User: The target is a bacterial Cupin 2 conserved barrel domain-containing protein.

Target sequence: MKIYRAKEAILQPREGYQLGILAEVQLSQDVSSVGFFRPQIPPRGKVGGHYHEEVVEFMFFPKKARIRCGSEIFDVAEGDIAVFHPGELHEVMAGDEGISPLVVKLPNNPKDKKAP

Starting antibody Fv, numbered sequentially along each chain: VH: DVQLQESGPSLVKPSQTLSLTCSVTGDSISGSKWSWIRKFPGNRLEYMGYVRKNGNAVYNPSLKSRISITRDTSKNQYYLDLNSVTTEDTATYYCANRSLSYWGQGTLVTVSA VL: DIVLTQSPATLSVTPGNSVSLSCRASQSVYAALHWYQQKSHESPRLLIKFTFIKESGIPSRFSGSGSGTDFTLSINSVETEDFGMYFCQQTYNRIKTFGGGTKLEIK

In silico complex, binder last:
Amino acid sequence: MKIYRAKEAILQPREGYQLGILAEVQLSQDVSSVGFFRPQIPPRGKVGGHYHEEVVEFMFFPKKARIRCGSEIFDVAEGDIAVFHPGELHEVMAGDEGISPLVVKLPNNPKDKKAP
Amino acid sequence: DVQLQESGPSLVKPSQTLSLTCSVTGDSISGSKWSWIRKFPGNRLEYMGYVRKNGNAVYNPSLKSRISITRDTSKNQYYLDLNSVTTEDTATYYCANRSLSYWGQGTLVTVSA
Amino acid sequence: DIVLTQSPATLSVTPGNSVSLSCRASQSVYAALHWYQQKSHESPRLLIKFTFIKESGIPSRFSGSGSGTDFTLSINSVETEDFGMYFCQQTYNRIKTFGGGTKLEIK
């Protein structure tokens, strides 16, 4: 699992705007589709642990939250991106305000959601 | 239950093409991805490549110029062709699914003059 | 190419004792590391997928651990049926690679 911190983005000036480069992620799997999801996690709610055998899952956090990967817990801040690779057991835990992260799955394969 | 069985010659002369067949039962090959693996006499395993659901193959770069993996969905079979073999291609050849959870029994192919 | 280095090459153990087999990857494969057993004259058998997830029918004495580049297969209370070759394998790349193997033999 990798966390790309919004505070660590490489800022590049452009004509009329500033570009923040958060990450470049190399994909080594067959990718024929992409899925975009917005889970609505209530205050102090969580999305239970699961893993994928093929899917790489990207998660953008619009607010602070906590994530678990395996046995470890990590804090994420506004604008952070987490990348979960195949085999990584992961959970998302909302704070007091709840959260709706943007989830991107590569490929989009609903059957590739496994319980431990 | 998915079952895989390799078939083909046990002896191939140098410079010839090694051709093997994998027969699959218990599932349709068109819905899955299928692999070829070989085990050399030193117990070294090499992943040779796989055929995708659309029939296109992905090959180990070390074999790219010599290898072809194809399939016939009407026979529920897929194939390995390895061109221009040398004695270094002597190995036990396995067919397997993409996740390598189902394996054939293996077939020893000896490359000898 | 992702190179997997297994150690030791040979491990001698008295049945009833526990052992650990090591696999090191030349770069991070995250959790995409798997373990296979191969006994004489048999096909490889998947034991552990994605570092620690046991395949169906695998005895509880087998377990996997690690992440990134360093991985371990543990066998608690080795039984006589456990002797044979053990291979690690990565699936981070489309072209999978195997480790060189560890031979588990009776002491």
């Amino acid at each position: 699992m990798k966390i790309y911190r919004a505070k660590e983005a490489i800022l590049q000036p452009r004509e009329g705007y500033q570009l923040g480069i958060l990450a470049e992620v190399q994909l080594s799997q067959d990718v024929s589709s992409v899925g975009f999801f917005r889970p609505q996690i209530p205050p102090r709610g969580k999305v239970g642990g699961h893993y994928h055998e093929e899917v790489v899952e990207f998660m953008f956090f619009p607010k602070k939250a906590r994530i678990r990967c395996g046995s470890e817990i990590f804090d994420v801040a506004e604008g952070d991106i987490a990348v979960f690779h195949p085999g990584e057991l992961h959970e998302v835990m909302a704070g007091d305000e709840g959260i709706s992260p943007l989830v991107v799955k590569l490929p989009n394969n609903p059957k590739d959601k496994k319980a431990p | 239950d998915v079952q895989l069985q390799e078939s083909g010659p046990s002896l191939v002369k140098p410079s010839q093409t090694l051709s093997l067949t994998c027969s699959v039962t218990g599932d349709s090959i068109s819905g899955s991805k299928w692999s070829w693996i070989r085990k050399f006499p030193g117990n070294r395993l090499e992943y040779m490549g796989y055929v995708r659901k659309n029939g296109n193959a992905v090959y180990n770069p070390s074999l790219k110029s010599r290898i072809s993996i194809t399939r016939d969905t009407s026979k529920n079979q897929y194939y390995l062709d390895l061109n221009s073999v040398t004695t270094e291609d002597t190995a036990t050849y396995y067919c397997a699914n993409r996740s390598l959870s189902y394996w054939g029994q293996g077939t020893l192919v000896t490359v000898s003059a | 190419d992702i190179v997997l280095t297994q150690s030791p090459a040979t491990l001698s153990v008295t049945p009833g004792n526990s052992v650990s087999l090591s696999c090191r990857a030349s770069q991070s494969v995250y959790a995409a590391l798997h373990w296979y057993q191969q006994k004489s004259h048999e096909s490889p058998r998947l034991l552990i997928k994605f570092t620690f997830i046991k395949e169906s029918g695998i005895p509880s004495r087998f377990s996997g651990s690690g992440s990134g580049t360093d991985f371990t297969l543990s066998i608690n209370s080795v039984e006589t049926e456990d002797f044979g070759m053990y291979f690690c394998q990565q699936t981070y790349n489309r072209i999978k690679t195997f480790g060189g193997g560890t031979k588990l033999e009776i002491k």

Expert: All structures and effects here come from prediction, and no binding has been measured.

User: What does light I53R do to the strength of the complex?

Expert: It is predicted to strengthen it. In CDR-L2, isoleucine and arginine both rest against target Y51. Arginine's long, flat-ended side chain may suit the aromatic ring better, though no new contact confirms that. This variant becomes the current lead.

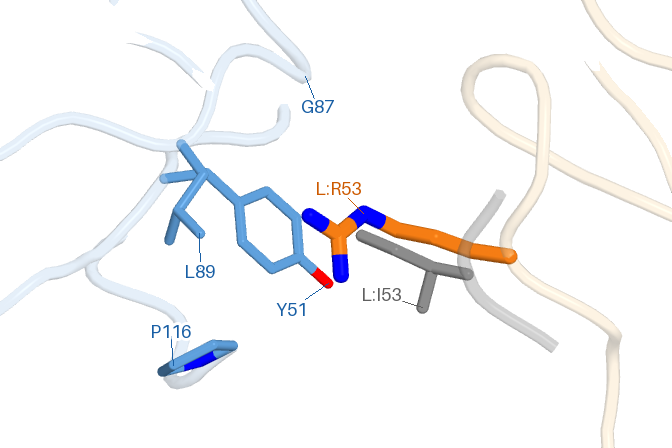
Light I53R near target Y51, G87, L89 and P116, with the old side chain gray, the new one orange and target residues blue. The close-ups each come from a single predicted structure, whose polar contacts are dashed; only those that persist from model to model count as bonds in the text.

User: Does light A31K make the binder stick better?

Expert: No, predicted binding stays roughly where it was. Alanine in CDR-L1 touches target G87, and lysine extends that contact to E88. Despite the opposite charges, no salt bridge forms, which may be why the extra reach adds little. Alanine stays.

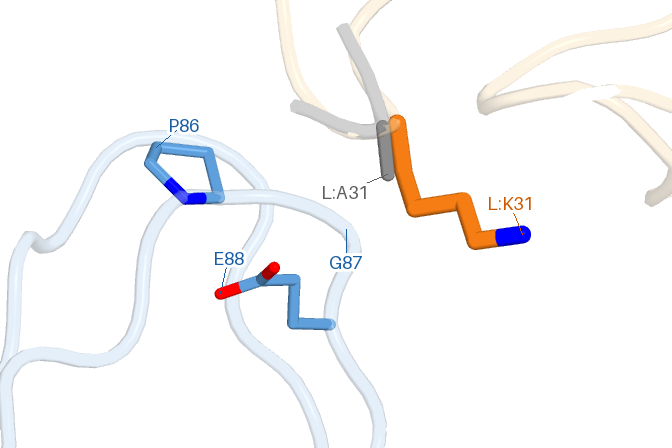
Light A31K beside target P86, G87 and E88.

User: If we introduce light Y92R, should we expect an improvement?

Expert: No, expect no meaningful change. This CDR-L3 residue hydrogen bonds to target S28 through its backbone, which arginine does as readily as tyrosine. The current lead keeps tyrosine.

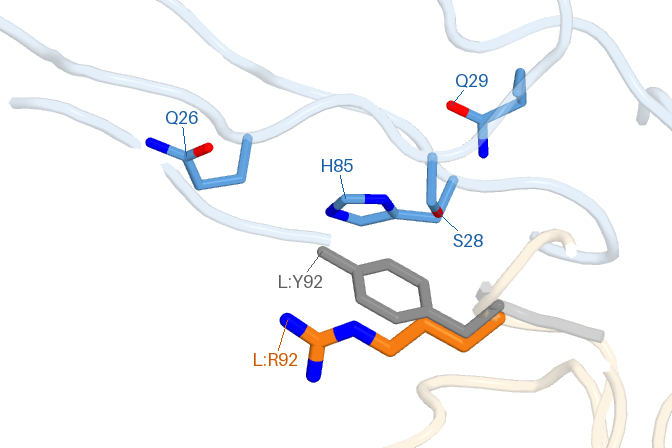
Light Y92R with target Q26, S28, Q29 and H85.

User: Judge the light T91S variant: does binding drop?

Expert: No, it climbs in the prediction. Threonine only grazes target Q29 in the current lead, whereas serine makes a backbone hydrogen bond to it, and neighboring light Y92 now settles against target S28. Removing threonine's methyl group may let CDR-L3 sit more snugly on this target loop. The mutation is carried forward.

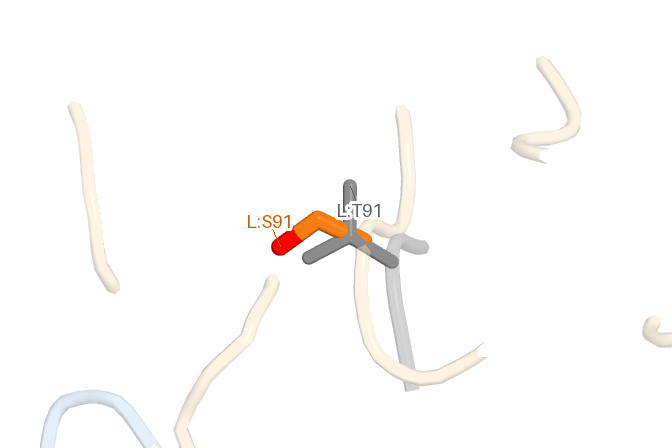
Light T91S, with no target residue near enough to be drawn.

User: In what direction, if any, would heavy S32N move binding?

Expert: Predicted binding stays put. Neither serine nor asparagine at this CDR-H1 position keeps a lasting contact with the target, so there seems little to gain or lose. Serine remains.

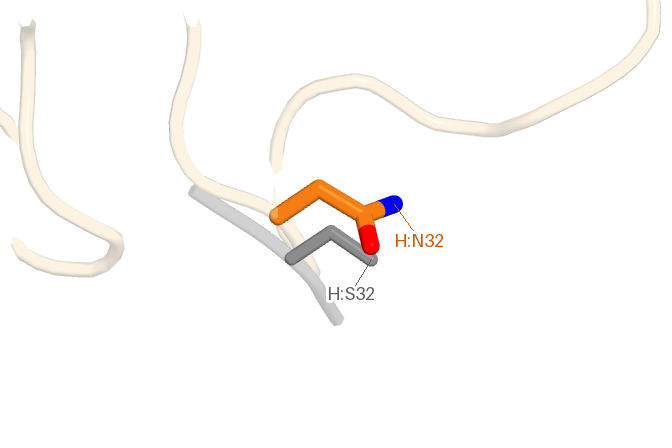
Heavy S32N, with no target residue within drawing range.

User: Would light Y30R/A32S be a gain or a loss?

Expert: A large predicted loss. In CDR-L1, light Y30 lies against target H85, and arginine keeps that contact while adding a hydrogen bond. Light 32 only brushes target P86 as either residue, and heavy R98 gains a hydrogen bond to target Q29.

The contacts do not explain the drop. Losing the aromatic ring may matter, but the two mutations cannot be separated, and neither is kept.

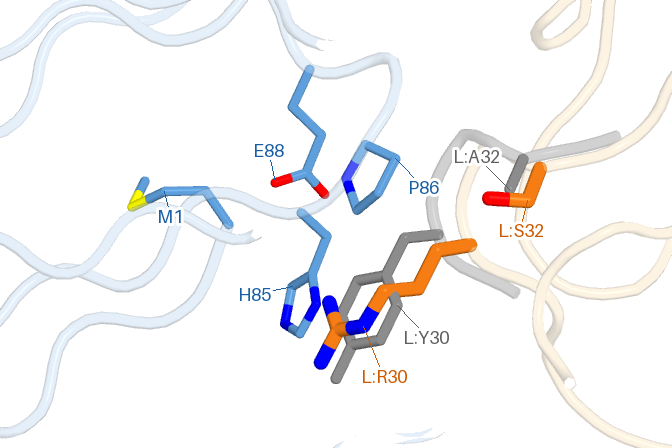
Light Y30R/A32S near target M1, H85, P86 and E88.

User: What does heavy R52S with light R53T do to the strength of the complex?

Expert: It weakens it sharply in the prediction. Heavy R52 in CDR-H2 presses against target D30 and forms a salt bridge with it, while the short, neutral serine loses steady contact. Light T53 scarcely reaches target Y51, where arginine had packed. Both losses could contribute, and the current lead retains both arginines.

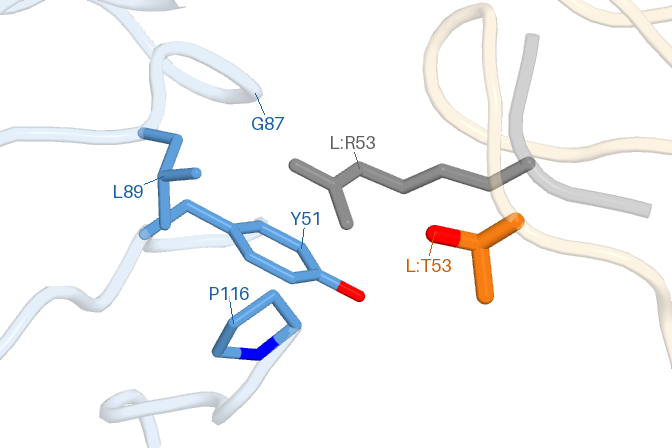
Light R53T with target Y51, G87, L89 and P116.

User: Does light Y92E/R94D make the binder stick better?

Expert: No, it makes predicted binding worse. Light E92 preserves the backbone bonds to target S28 and Q29 and adds a hydrogen bond to H85, but no longer packs against S28. Light 94, also in CDR-L3, trades a salt bridge with target D30 for a bond to its backbone, bringing negative charges together. Heavy K33 and Y50 lose their hold on D30 too.

Repulsion there is a plausible cause, although light Y92E may share the cost. New hydrogen bonds from heavy R98 and light N93 to target Q29 do not compensate, and the pair is dropped.

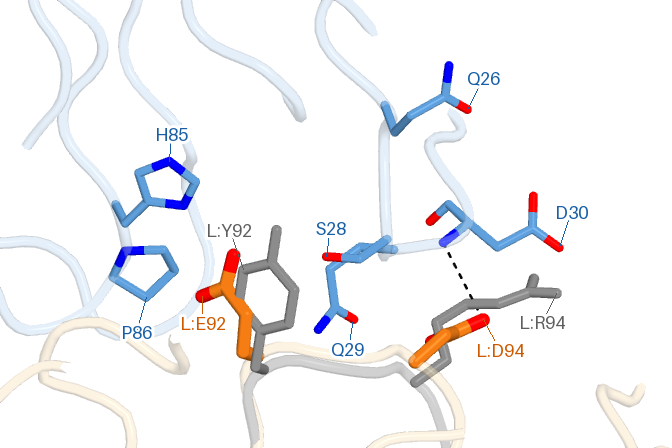
Light Y92E/R94D among target Q26, S28, Q29, D30, H85 and P86.

User: If we introduce light Y30N/R53G, should we expect an improvement?

Expert: No, expect a decline. Light N30 still meets target H85, with less surface to offer than tyrosine, while light G53 has no side chain to reach target Y51. Heavy R98 and light N93 again gain hydrogen bonds to target Q29. Reduced packing probably outweighs those, though each mutation's share is unknown. The current lead stands.

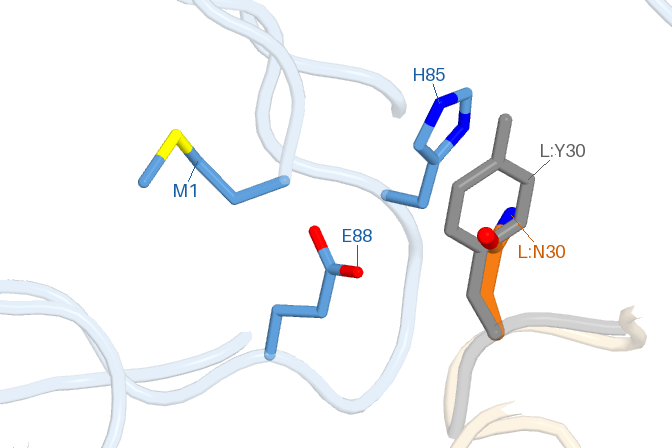
Light Y30N near target M1, H85 and E88.

User: Judge the light Y92F variant: does binding drop?

Expert: No, it holds steady in the prediction. Phenylalanine reproduces tyrosine's backbone bonds to target S28 and Q29 and its packing against S28 and H85. The hydroxyl therefore looks dispensable, but removing it brings no advantage, so tyrosine stays.

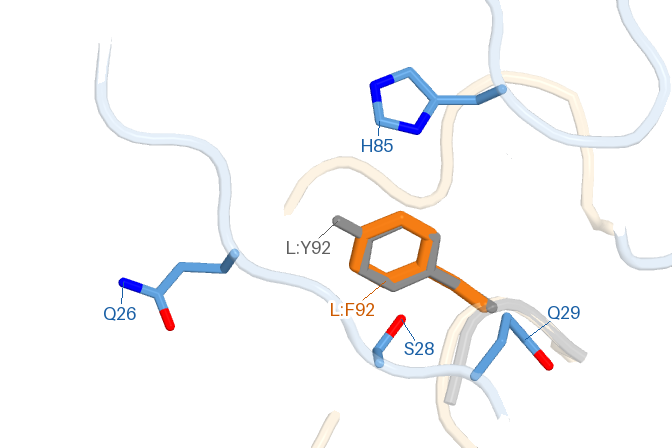
Light Y92F beside target Q26, S28, Q29 and H85.

User: In what direction, if any, would heavy R98Y/S99K move binding?

Expert: Upward, by prediction. In CDR-H3, heavy 98 exchanges its salt bridge with target E54 for tyrosine packing against that residue. Heavy 99, which had no stable contact as serine, now lies against E54 and forms salt bridges with both E53 and E54.

Moving the positive charge along the loop seems to serve this acidic patch better, even though the lysine approaches positively charged target K114 and light R94 loses its salt bridge with target D30. Neither mutation is tested alone, so the credit belongs to the pair, which joins the current lead.

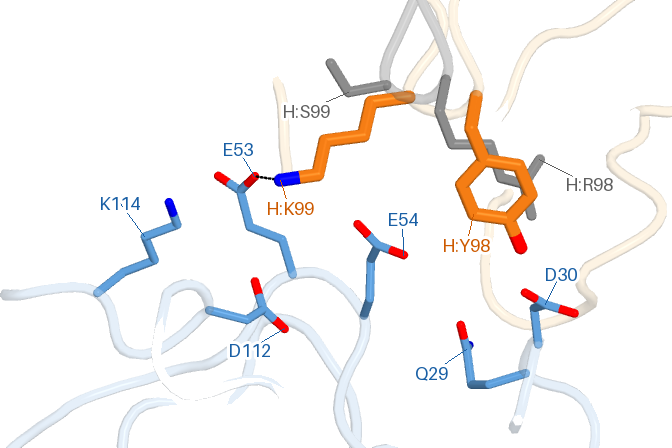
Heavy R98Y/S99K with target Q29, D30, E53, E54, D112 and K114.

User: Would light F50Y/Y92A be a gain or a loss?

Expert: A large loss, as modelled. In CDR-L2, light Y50 keeps phenylalanine's contacts with target E53, P86 and G87 and adds a hydrogen bond to the E53 backbone. Light A92 retains its backbone bonds but stops packing against target S28 and H85, and light Y30 slips off target E88.

The missing bulk at light 92 is a likely contributor, though a penalty from the new hydroxyl cannot be excluded. Neither mutation is adopted.

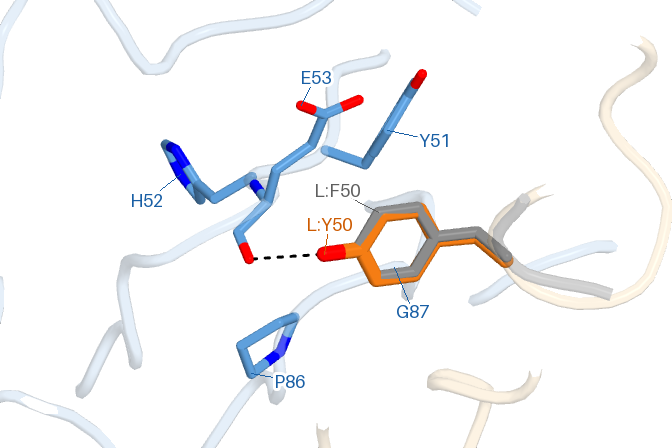
Light F50Y near target Y51, H52, E53, P86 and G87.

User: What does light A31S/R94E do to the strength of the complex?

Expert: It is predicted to weaken it greatly. Light S31 touches target G87 just as alanine does. Light E94 keeps arginine's backbone bond to target S28 and gains a bond to the D30 backbone, but puts its negative charge beside D30. Heavy K33 and Y50 again let go of that aspartate, while heavy Y98 gains a hydrogen bond to target Q29.

The same disruption with either acid at light 94 points to repulsion, although both variants carry a second mutation. The current lead is unchanged.

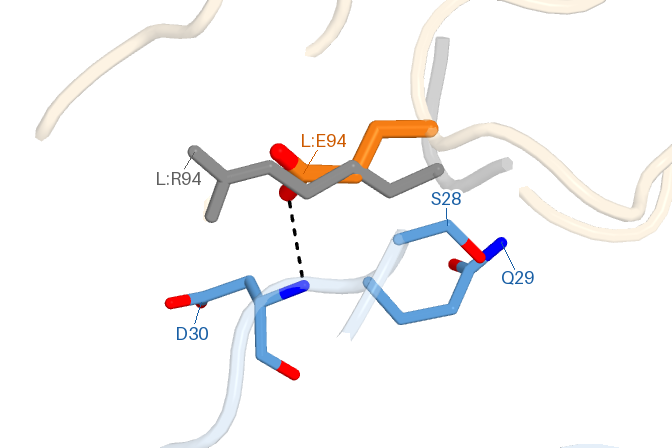
Light R94E with target S28, Q29 and D30.

User: Does light F50L make the binder stick better?

Expert: No, predicted binding gets worse. Leucine keeps contact with target E53 and G87 but trades P86 for Y51. Heavy Y98 and K99 also disengage from target E54. New contacts, from heavy K99 to target D112, light K49 to target E53 and light R53 to the target G87 backbone, do not make up for it. The flat phenyl ring may help seat the wider interface, and it stays.

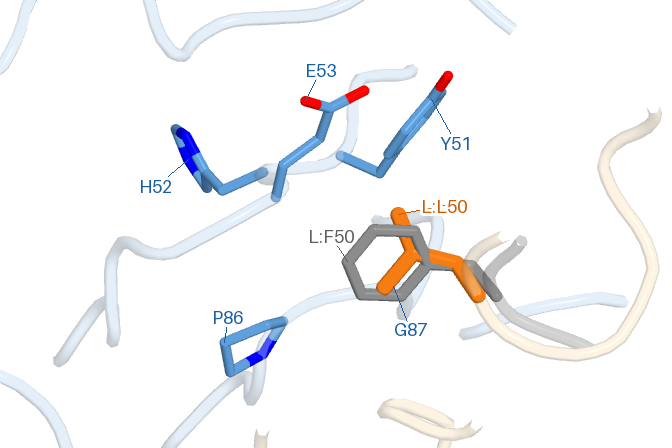
Light F50L among target Y51, H52, E53, P86 and G87.

User: If we introduce light Y92T, should we expect an improvement?

Expert: No, expect a decline. The backbone bonds survive, but threonine gives up the packing against target S28 and H85. Light Y30 leaves target E88, heavy Y98 leaves target E54, and heavy K99 loses its salt bridge there. Light N93 bonding to target S28 and light R94 pairing with target D30 do not offset this.

Since phenylalanine and, on an earlier lead, arginine are tolerated, this position seems to need a large side chain. Tyrosine is retained.

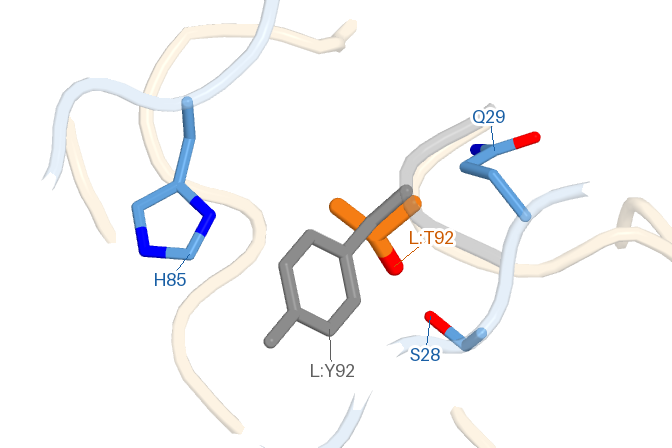
Light Y92T beside target S28, Q29 and H85.

User: Judge the light R94K variant: does binding drop?

Expert: No, the computed binding holds steady. Lysine keeps the backbone bond to target S28 and the packing against Q29 and D30. Either long, positive side chain appears to suit this acidic neighborhood, and arginine remains.

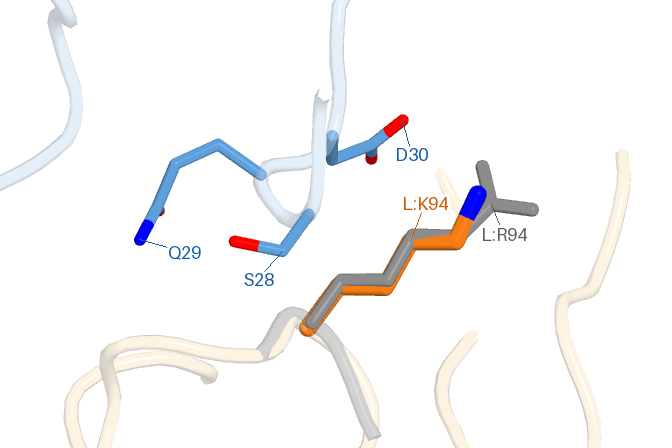
Light R94K near target S28, Q29 and D30.

User: In what direction, if any, would light N93S move binding?

Expert: Neither direction, according to the prediction. Asparagine and serine both only skim target S28 and Q29 from CDR-L3. Light Y92 loses its backbone bond to S28, apparently at little cost. The mutation is not taken up.

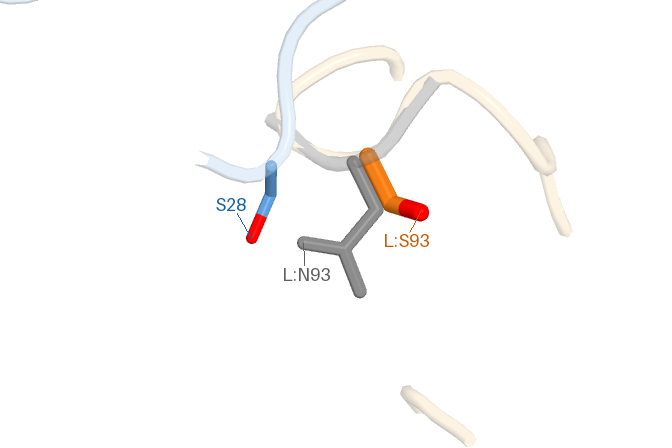
Light N93S next to target S28.

User: Would light A31K be a gain or a loss on the current lead?

Expert: Neither is predicted. Lysine again extends alanine's contact from target G87 to E88 without forming a salt bridge. Light R53 gains a hydrogen bond to the target P116 backbone and light R94 regains its salt bridge with target D30, yet these bring no net benefit. Alanine stays.

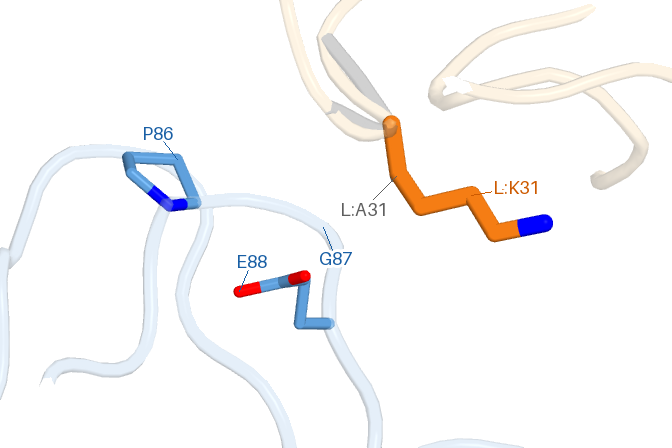
Light A31K with target P86, G87 and E88.

User: Which design comes out best, and what does this target want from a binder?

Expert: The best design carries light I53R/T91S and heavy R98Y/S99K. It is predicted to bind far better than the starting antibody, with a confidently modelled interface.

Final sequence: VH: DVQLQESGPSLVKPSQTLSLTCSVTGDSISGSKWSWIRKFPGNRLEYMGYVRKNGNAVYNPSLKSRISITRDTSKNQYYLDLNSVTTEDTATYYCANYKLSYWGQGTLVTVSA VL: DIVLTQSPATLSVTPGNSVSLSCRASQSVYAALHWYQQKSHESPRLLIKFTFRKESGIPSRFSGSGSGTDFTLSINSVETEDFGMYFCQQSYNRIKTFGGGTKLEIK

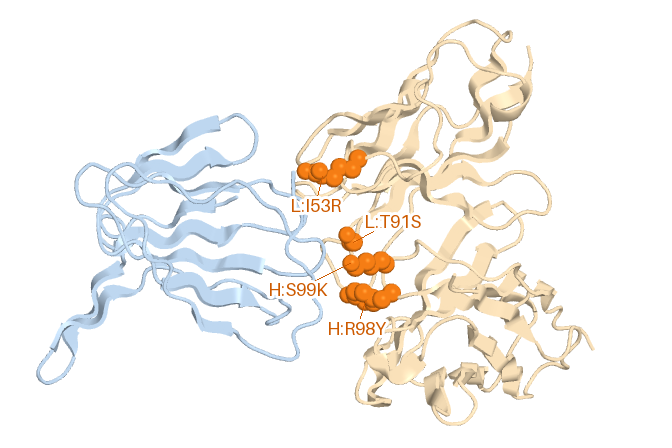
The whole final complex, with the target pale blue, the binder pale orange and side chains that differ from the start as orange spheres.

The predictions favor positive and hydrogen-bonding side chains around the target's acidic loop residues. Heavy K33, Y50 and R52 hold target D30, with arginine or lysine at light 94 alongside. Heavy K33 and K99 and framework residue light K49 pair with the target E53 and E54 patch, while heavy Y98 packs against E54.

Elsewhere they favor broad packing: light Y30 on target H85 and E88, light F50 across target E53, P86 and G87, and light R53 on target Y51. Along target S28 and Q29, CDR-L3 bonds through its backbone and does best with a small serine at light 91 and a large residue at light 92. Heavy 32 and light 31 and 93 show little sensitivity to the single mutations tried.

The predictions argue against shrinking light 92 or replacing the ring at light 50 with leucine. On the evidence of paired mutations, they also disfavor an acid at light 94 and giving up light Y30, light R53 or heavy R52. An extra hydrogen bond is a poor reason to accept lost packing or a negative charge beside target D30.